Tuning an antibody against a ribonuclease P protein

A leucine on a loop of the target reaches between the antibody's two chains and touches both. The target is the ribonuclease P protein component of an Actinomycetota bacterium, and the binder is an antibody Fv. All structures and binding outcomes here are computer predictions, not measurements.

Target sequence: MLARDQRLHPRSRVRSTIRHGRRVRSGPIVVHYVPDLARPRAAVVVGRGFGGAVQRHRRQRQVRHALADVWDRLPGGSYVVRALPADATYQELTHSLEAAVSRL

Starting design: VH: EVQLVQSGAEVKKPGSSVKVSCKASGYILIYYDMHWVRQAPGQSLEWIGYIAASDGETDYNQKFKNRATLTVDNPTNTAYMELSSLRSEDTAFYYCVNGSLGKDYWGQGTLVTVSS VL: DIQLTQSPSTLSASVGDRVTITCRASESLSGGYRNYLTWFQQKPGKAPKLLMYAASKLASGVPSRFSGSGSGTEFTLTISSLQPDDFATYYCQQTYNRRFSFGQGTKVEVK

Modelled complex:
């Protein structure tokens, strides 16, 4: 789970990061990134094609936990991690996130 | 190669305004947040504010909130800092700064002198 | 806002001395295992030069006689054997949040 001080806000910053950030796709995820000197902050967006609210909230939690695992390897700036509709285990999400981060 | 080039030194009278430019080359400003800092002669560094070039979001040090205005002109890849109602204590080097952890880029600095 | 206080404000030293400068933050600068504290060196008439980042990591091209340590709210910059090029003013900066703060500086001068 991401701590409150690790979360990207407000929603307008999330949208601008998606629209204007660097984009790296890794398996079931897309990472959007805007560099900055300040500490990393992240938001998770679940892509179209996931089921109802419960399924979307579950995937959001999985990606947030995976982000927490890679947090100390993140360069400073704003991150949006977008989960695509695909089957993936937690380990696959973590691996995909690590691969995306290494390409930043 | 990333480079931030600022406009030249200025001499201003109290009560007037100054606008310092910071042109970026080797990257596109829309992808980065730009910070402005200043340093009066013999004094410490002081953060003025930042602008997110992507959406125009700004935040300012409270000391400057009613006098400083940060803008970006994306077509010319140039950021601007305007400071109004100048006082003698605003005499300082003004710097634009961006980058990421461990890799910062500083403009060369712009001396603004405020005197009668 | 996060306040940074450096000590000492001025330090007289000779070539070869071990020099230690302290920076204290009003709030923790830790996020995960990282500490978002940066050190700069500045000489008269020049822009600040990045010296250390993430509290303990040397910037590119910085001599190994410089080291940084600390976590949370207390940080130190150490010069193991002061060289003539090291007489300068040193500043700490927090980059924990985008509302940056700087310490007041520590001037290292010839004894």
């Amino acid at each position: 789970m991401l701590a409150r001080d690790q979360r990207l806000h407000p929603r307008s910053r999330v949208r601008s990061t998606i629209r204007h950030g660097r984009r790296v796709r890794s398996g079931p995820i897309v990472v959007h990134y805007v560099p900055d000197l300040a500490r990393p902050r992240a938001a998770v967006v679940v892509g179209r094609g996931f089921g109802g609210a419960v399924q979307r909230h579950r995937r959001q939690r999985q990606v947030r936990h995976a982000l927490a695992d890679v947090w100390d390897r993140l360069p400073g700036g704003s991150y949006v991690v977008r989960a695509l509709p695909a089957d993936a285990t937690y380990q696959e999400l973590t691996h995909s996130l690590e691969a995306a981060v290494s390409r930043l | 190669e990333v480079q931030l080039v600022q406009s030249g030194a200025e001499v201003k009278k109290p009560g007037s305004s100054v606008k310092v430019s910071c042109k970026a080359s080797g990257y596109i400003l829309i992808y980065y947040d730009m910070h402005w800092v200043r340093q009066a002669p013999g004094q410490s560094l002081e953060w003025i504010g930042y602008i997110a070039a992507s959406d125009g979001e700004t935040d300012y040090n409270q000391k400057f909130k009613n006098r400083a205005t940060l803008t970006v002109d994306n077509p010319t890849n140039t950021a601007y800092m305007e400071l109004s109602s100048l006082r003698s204590e605003d005499t300082a080097f003004y710097y634009c700064v961006n980058g990421s952890l461990g890799k910062d880029y500083w403009g060369q600095g712009t001396l603004v002198t405020v005197s009668s | 806002d996060i306040q940074l206080t450096q000590s000492p404000s001025t330090l007289s030293a000779s070539v070869g001395d071990r020099v230690t400068i302290t920076c204290r933050a009003s709030e923790s600068l830790s996020g995960g295992y990282r500490n978002y504290l940066t050190w700069f060196q500045q000489k008269p008439g020049k822009a600040p030069k990045l010296l250390m980042y993430a509290a303990s990591k040397l910037a590119s091209g910085v001599p190994s006689r410089f080291s940084g340590s600390g976590s949370g709210t207390e940080f130190t910059l150490t010069i193991s054997s002061l060289q003539p090029d090291d007489f300068a003013t040193y500043y700490c900066q927090q980059t924990y949040n985008r509302r940056f703060s700087f310490g007041q500086g520590t001037k290292v001068e010839v004894k």

Binder residues carry H: for the heavy chain or L: for the light chain, and target residues have no prefix. Numbering is sequential along each chain. Each variant is made from the best design so far, called the parent sequence.

H:S54, in CDR-H2, rests against H20. Were the binder to carry H:S54Y, how would it fare against the parent sequence?

Result: Likely on par, so the parent stays. Tyrosine also rests against H20, with no evident benefit from its ring.

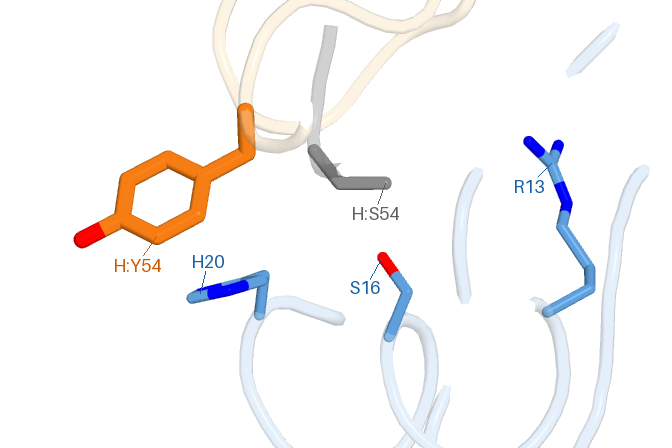
H:S54Y near R13, S16 and H20, with the old side chain gray, the new one orange and target residues blue. Each close-up shows one of several predicted models, with close polar atoms joined by dashes; the discussion ignores those that don't recur across predictions.

H:L101, in CDR-H3, only grazes D36 and G76. Is the H:L101P variant worse at binding?

Result: Yes, it is predicted to be worse, and is dropped. Proline sits closer against G76, but L:R34 loses its hydrogen bond to the L74 backbone. A stiffer loop may shift the neighboring contacts.

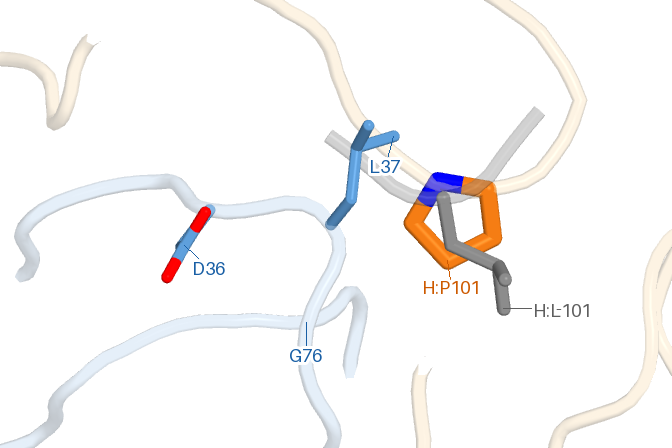
H:L101P near D36, L37 and G76.

L:F100, in CDR-L3, lies against A38 and L37, the leucine between the chains. Would you expect L:F100L to loosen the binder's hold?

Result: No, the predicted hold tightens, and the replacement is carried forward. The new leucine only brushes L37, but H:H35 now meets L37, H:G99 gains a backbone hydrogen bond with D36, and L:R34 touches D72. A smaller hydrophobic side chain may let the target loop settle toward the heavy chain.

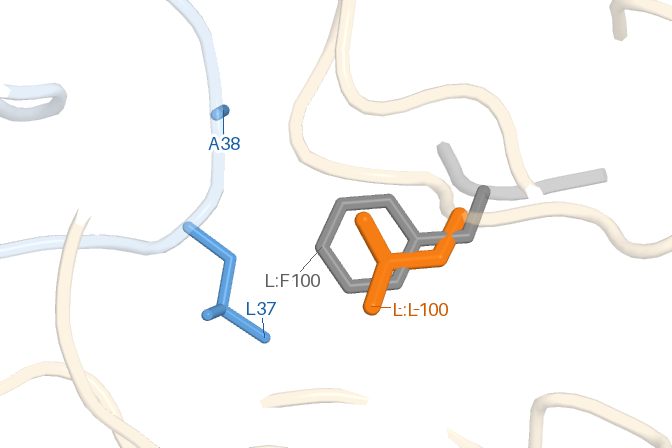
L:F100L near L37 and A38.

H:D55, in CDR-H2, touches S16 and hydrogen-bonds to it. Would H:D55S bind more weakly than the parent sequence, or more strongly?

Result: Probably neither, by prediction, and the parent stays. Serine hardly reaches S16, suggesting that the bond contributes little.

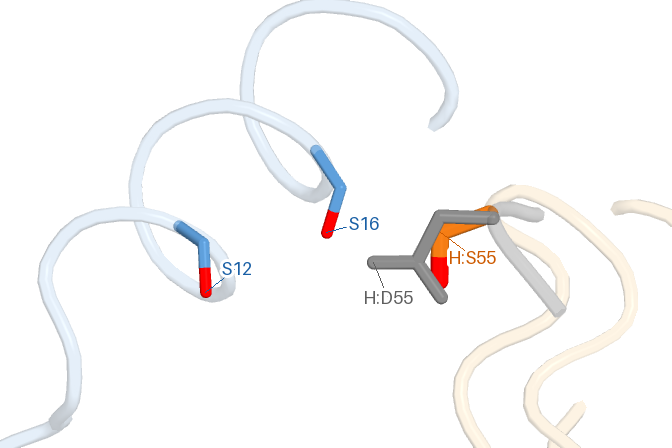
H:D55S near S12 and S16.

H:S54 still rests against H20. How would a binder carrying H:S54D fare?

Result: Likely far worse, and it is dropped. No reliable bound arrangement emerges, so contacts cannot explain the loss. Since tyrosine is tolerated here, the trouble may be a negative charge beside H:D55 rather than size.

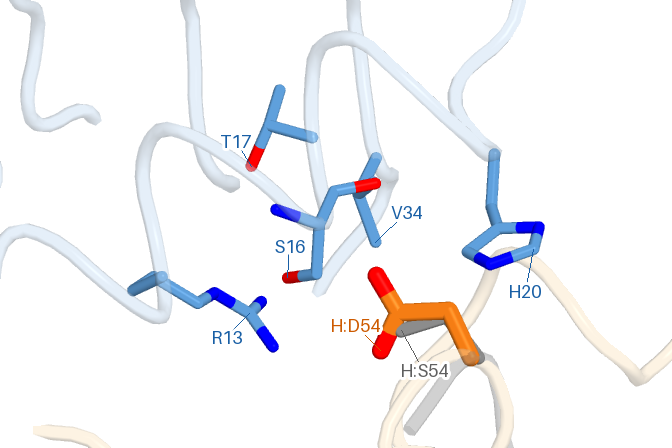
H:S54D laid onto the earlier design's pose, near R13, S16, T17, H20 and V34.

H:G99, in CDR-H3, hydrogen-bonds backbone to backbone with D36 and L37. Is H:G99K a poorer binder than the parent sequence?

Result: Yes, it is predicted to be far poorer, and glycine stays. The binder cannot be placed with confidence. There is probably no room for lysine where the backbones approach so closely.

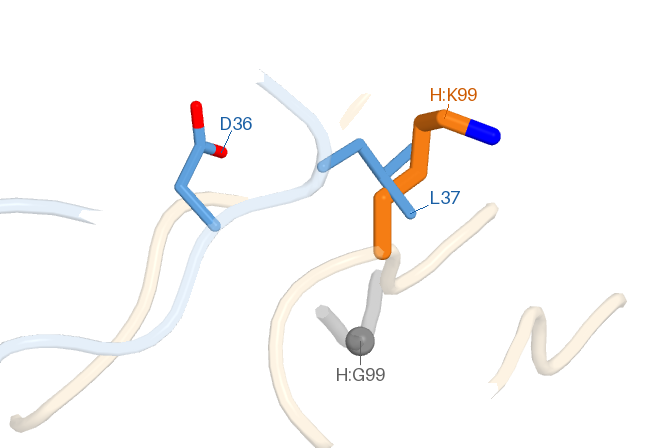
H:G99K laid onto the earlier design's pose, near D36 and L37.

L:T95, in CDR-L3, contacts L37 and shares a backbone hydrogen bond with R39. Should L:T95F loosen the hold?

Result: Yes, the computed hold loosens greatly, and threonine stays. How this variant would sit is uncertain, but a bulky ring plausibly crowds the space around L37.

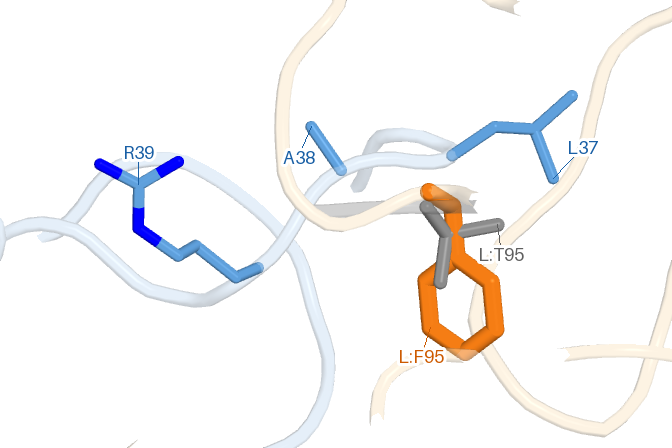
L:T95F near L37, A38 and R39.

L:Y96, in CDR-L3, hydrogen-bonds to D5, lies along R39 and bonds to it through its own backbone. Would L:Y96L weaken binding or strengthen it?

Result: Weaker binding is predicted, and tyrosine stays. Leucine preserves the R39 contacts but has no hydroxyl for D5, which may account for the loss.

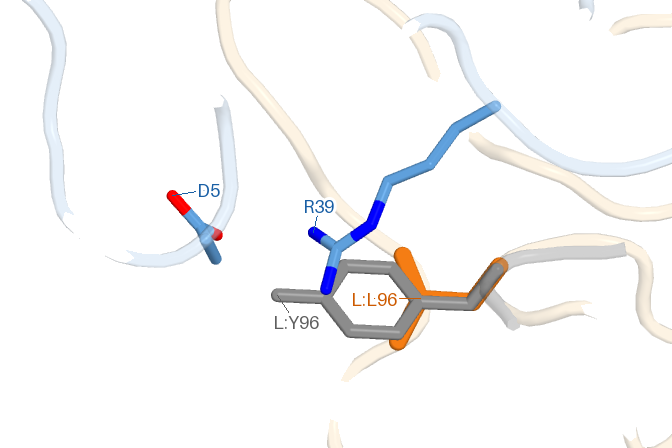
L:Y96L near D5 and R39.

H:D33, in CDR-H1, forms a salt bridge with R13 and sits against the like-charged D36. Were the binder to carry H:D33V, how would it compare?

Result: Likely better, and this becomes the parent sequence. Valine gives up the R13 bridge, still touches D36 and makes a backbone hydrogen bond with P35, while L:R98 gains a salt bridge with D36. Relieving repulsion between the aspartates seems to outweigh the lost bridge.

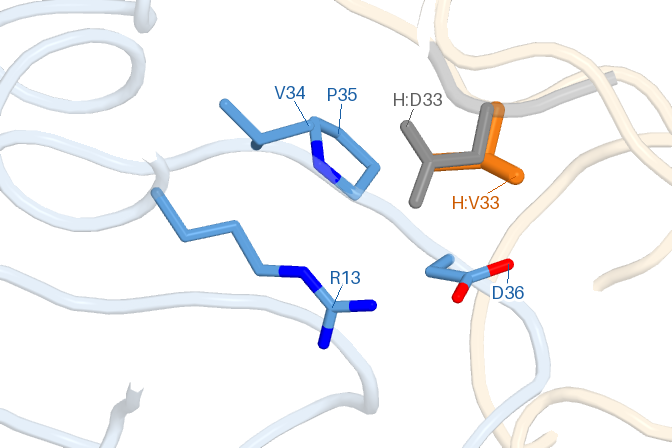
H:D33V near R13, V34, P35 and D36.

L:R34, in CDR-L1, touches D72 and hydrogen-bonds to the backbones of D72 and L74. Is L:R34K worse at binding?

Result: No, it is predicted to be equivalent, and the parent stays. Lysine keeps the D72 contacts. The L74 bond and a contact between H:S100 and G76 disappear at no apparent cost.

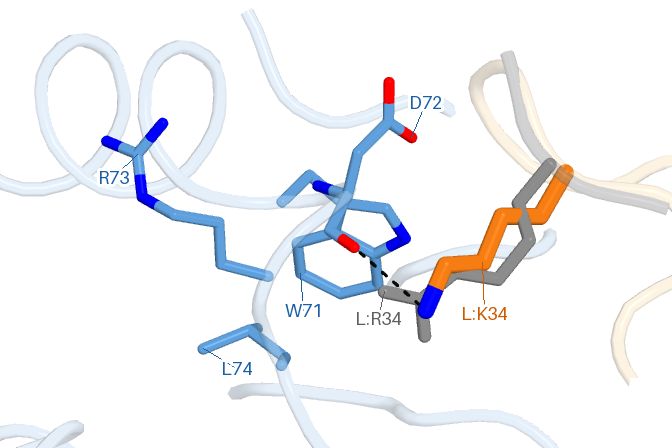
L:R34K near W71, D72, R73 and L74.

L:Y96 still engages D5 and R39 now that the parent sequence contains H:V33. Would you expect L:Y96L to loosen the hold in this setting?

Result: Yes, the modelled hold loosens again, and the variant is dropped. As before, the R39 contacts survive and the D5 bond is lost.

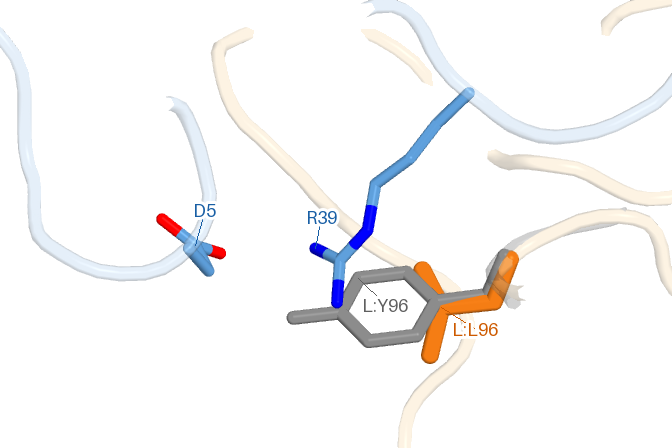
L:Y96L shown with D5 and R39.

H:Y31, in CDR-H1, lies across H20, G21 and R22. Would H:Y31F bind more weakly or more strongly?

Result: Predicted binding is roughly equal, so the parent stays. Phenylalanine leaves H20 but still covers G21 and R22, which suggests that the hydroxyl is dispensable.

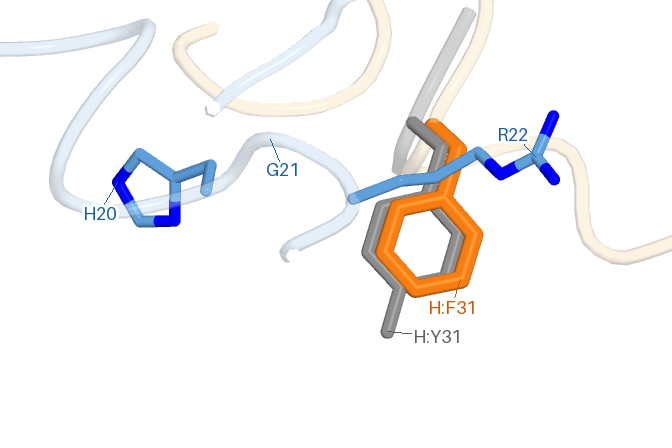
H:Y31F near H20, G21 and R22.

L:L100 makes only glancing contact with L37. How would the binder fare with L:L100K?

Result: Likely far worse, and leucine stays. The complex has no dependable predicted geometry. Both phenylalanine and leucine give L37 nonpolar surroundings, whereas lysine probably buries a charge there.

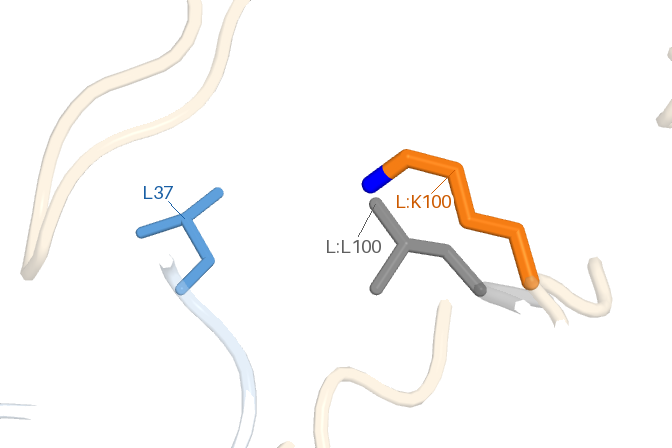
L:L100K near L37.

H:G99 still pairs with the backbone of D36 and L37. Does H:G99S bind less well than the parent sequence?

Result: Yes, predicted binding is worse, and glycine stays. Serine touches both residues, and H:V97 and H:D104 now meet L37, but the backbone bonds vanish. Contacts of H:S100 with G76 and L:R34 with D72 go too. Even a small side chain appears to hold the backbones apart.

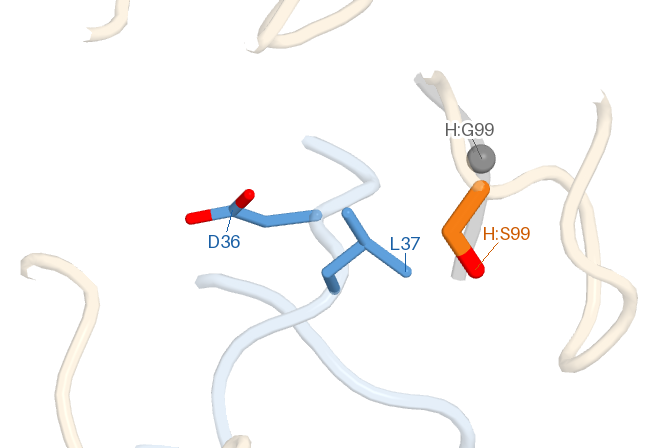
H:G99S near D36 and L37.

L:S30, in CDR-L1, scarcely reaches D5. Would L:S30K loosen the hold?

Result: No, the expected hold is about the same, and the parent stays. Lysine also makes little contact with D5 and forms no salt bridge.

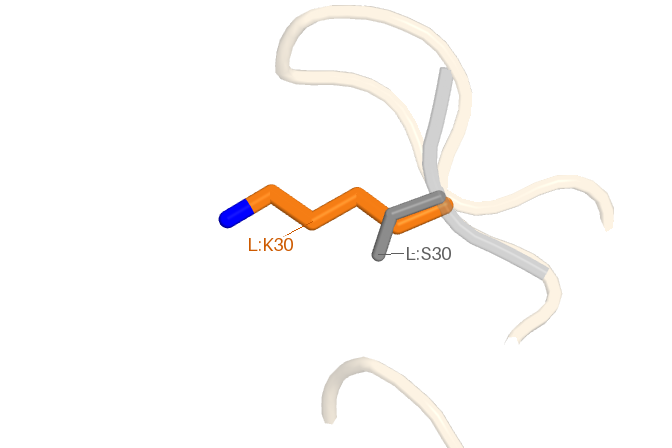
L:S30K, with no target residue close enough to be drawn.

L:R34 still touches D72 and bonds to the D72 and L74 backbones. Would the charge reversal L:R34D weaken binding or strengthen it?

Result: Probably neither; the predictions are about level, and the parent stays. Aspartate touches D72 without either bond, but L:K57 now bonds to the D72 backbone, perhaps compensating. L:Y96 also loses its D5 bond, so that bond alone may not explain why tyrosine outperforms leucine there.

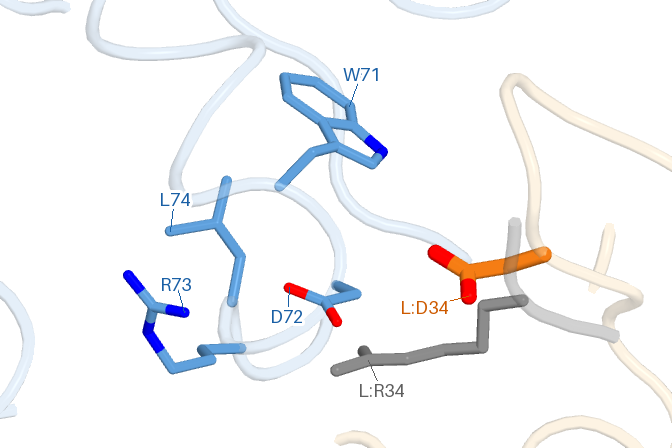
L:R34D near W71, D72, R73 and L74.

L:Y36, in CDR-L1, leans on R39 and P40. Were the binder to carry L:Y36K, how would it fare?

Result: Likely far worse, and tyrosine stays. Lysine finds no lasting contact with the target. The bonds from H:G99 to D36 and from L:R34 to L74 are lost, as is the contact of H:S100 with G76. The ring may brace the target loop, and a positive charge near R39 may add repulsion.

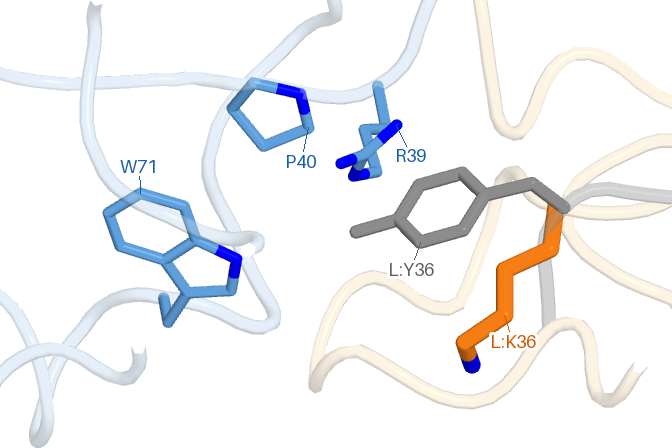
L:Y36K near R39, P40 and W71.

L:G31, in CDR-L1, lightly brushes D5 and W71. Is the L:G31D variant worse at binding?

Result: No, it is predicted to be better, and is kept. Aspartate hydrogen-bonds to W71, presumably through the indole NH. L:Y33 now meets Q6, and H:S100 trades simple contact with G76 for hydrogen bonds to that residue's backbone and to the target's Y33. The new bond may help seat both chains.

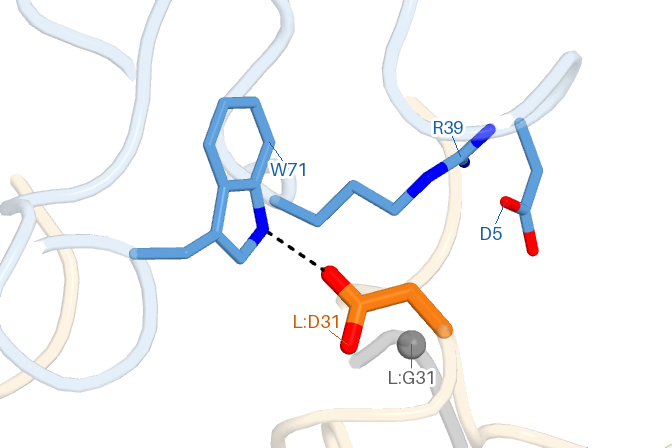
L:G31D near D5, R39 and W71.

The best design overall is H:D33V/L:G31D/L:F100L. It is predicted to bind far better than the starting design, with a confidently modelled interface.

Final design: VH: EVQLVQSGAEVKKPGSSVKVSCKASGYILIYYVMHWVRQAPGQSLEWIGYIAASDGETDYNQKFKNRATLTVDNPTNTAYMELSSLRSEDTAFYYCVNGSLGKDYWGQGTLVTVSS VL: DIQLTQSPSTLSASVGDRVTITCRASESLSDGYRNYLTWFQQKPGKAPKLLMYAASKLASGVPSRFSGSGSGTEFTLTISSLQPDDFATYYCQQTYNRRLSFGQGTKVEVK

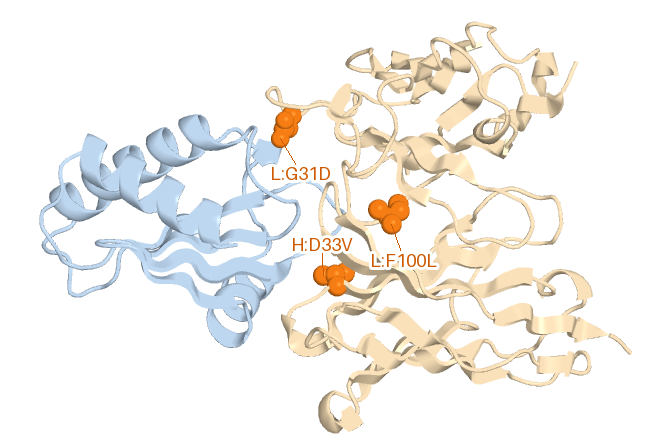
The whole final complex, with the target pale blue, the binder pale orange and side chains that differ from the start as orange spheres.

What does this target want from a binder? The predictions favor a close fit around its loop from D36 to P40. That means glycine at H:99 for backbone pairing, compact threonine at L:95, and a medium-sized hydrophobic residue at L:100 beside L37. Tyrosines at L:36 and L:96 suit the surface around R39, and neutral valine at H:33 suits D36, which can then pair with L:R98. Beyond the loop, they favor a hydrogen-bond acceptor, aspartate, at L:31 facing W71.

Positions H:31, H:55, L:30 and L:34 tolerate the replacements tried, and H:54 accepts tyrosine. The predictions disfavor acids at H:33 and H:54, lysine at L:36 or L:100, leucine at L:96, proline at H:101, and added bulk at H:99 or L:95.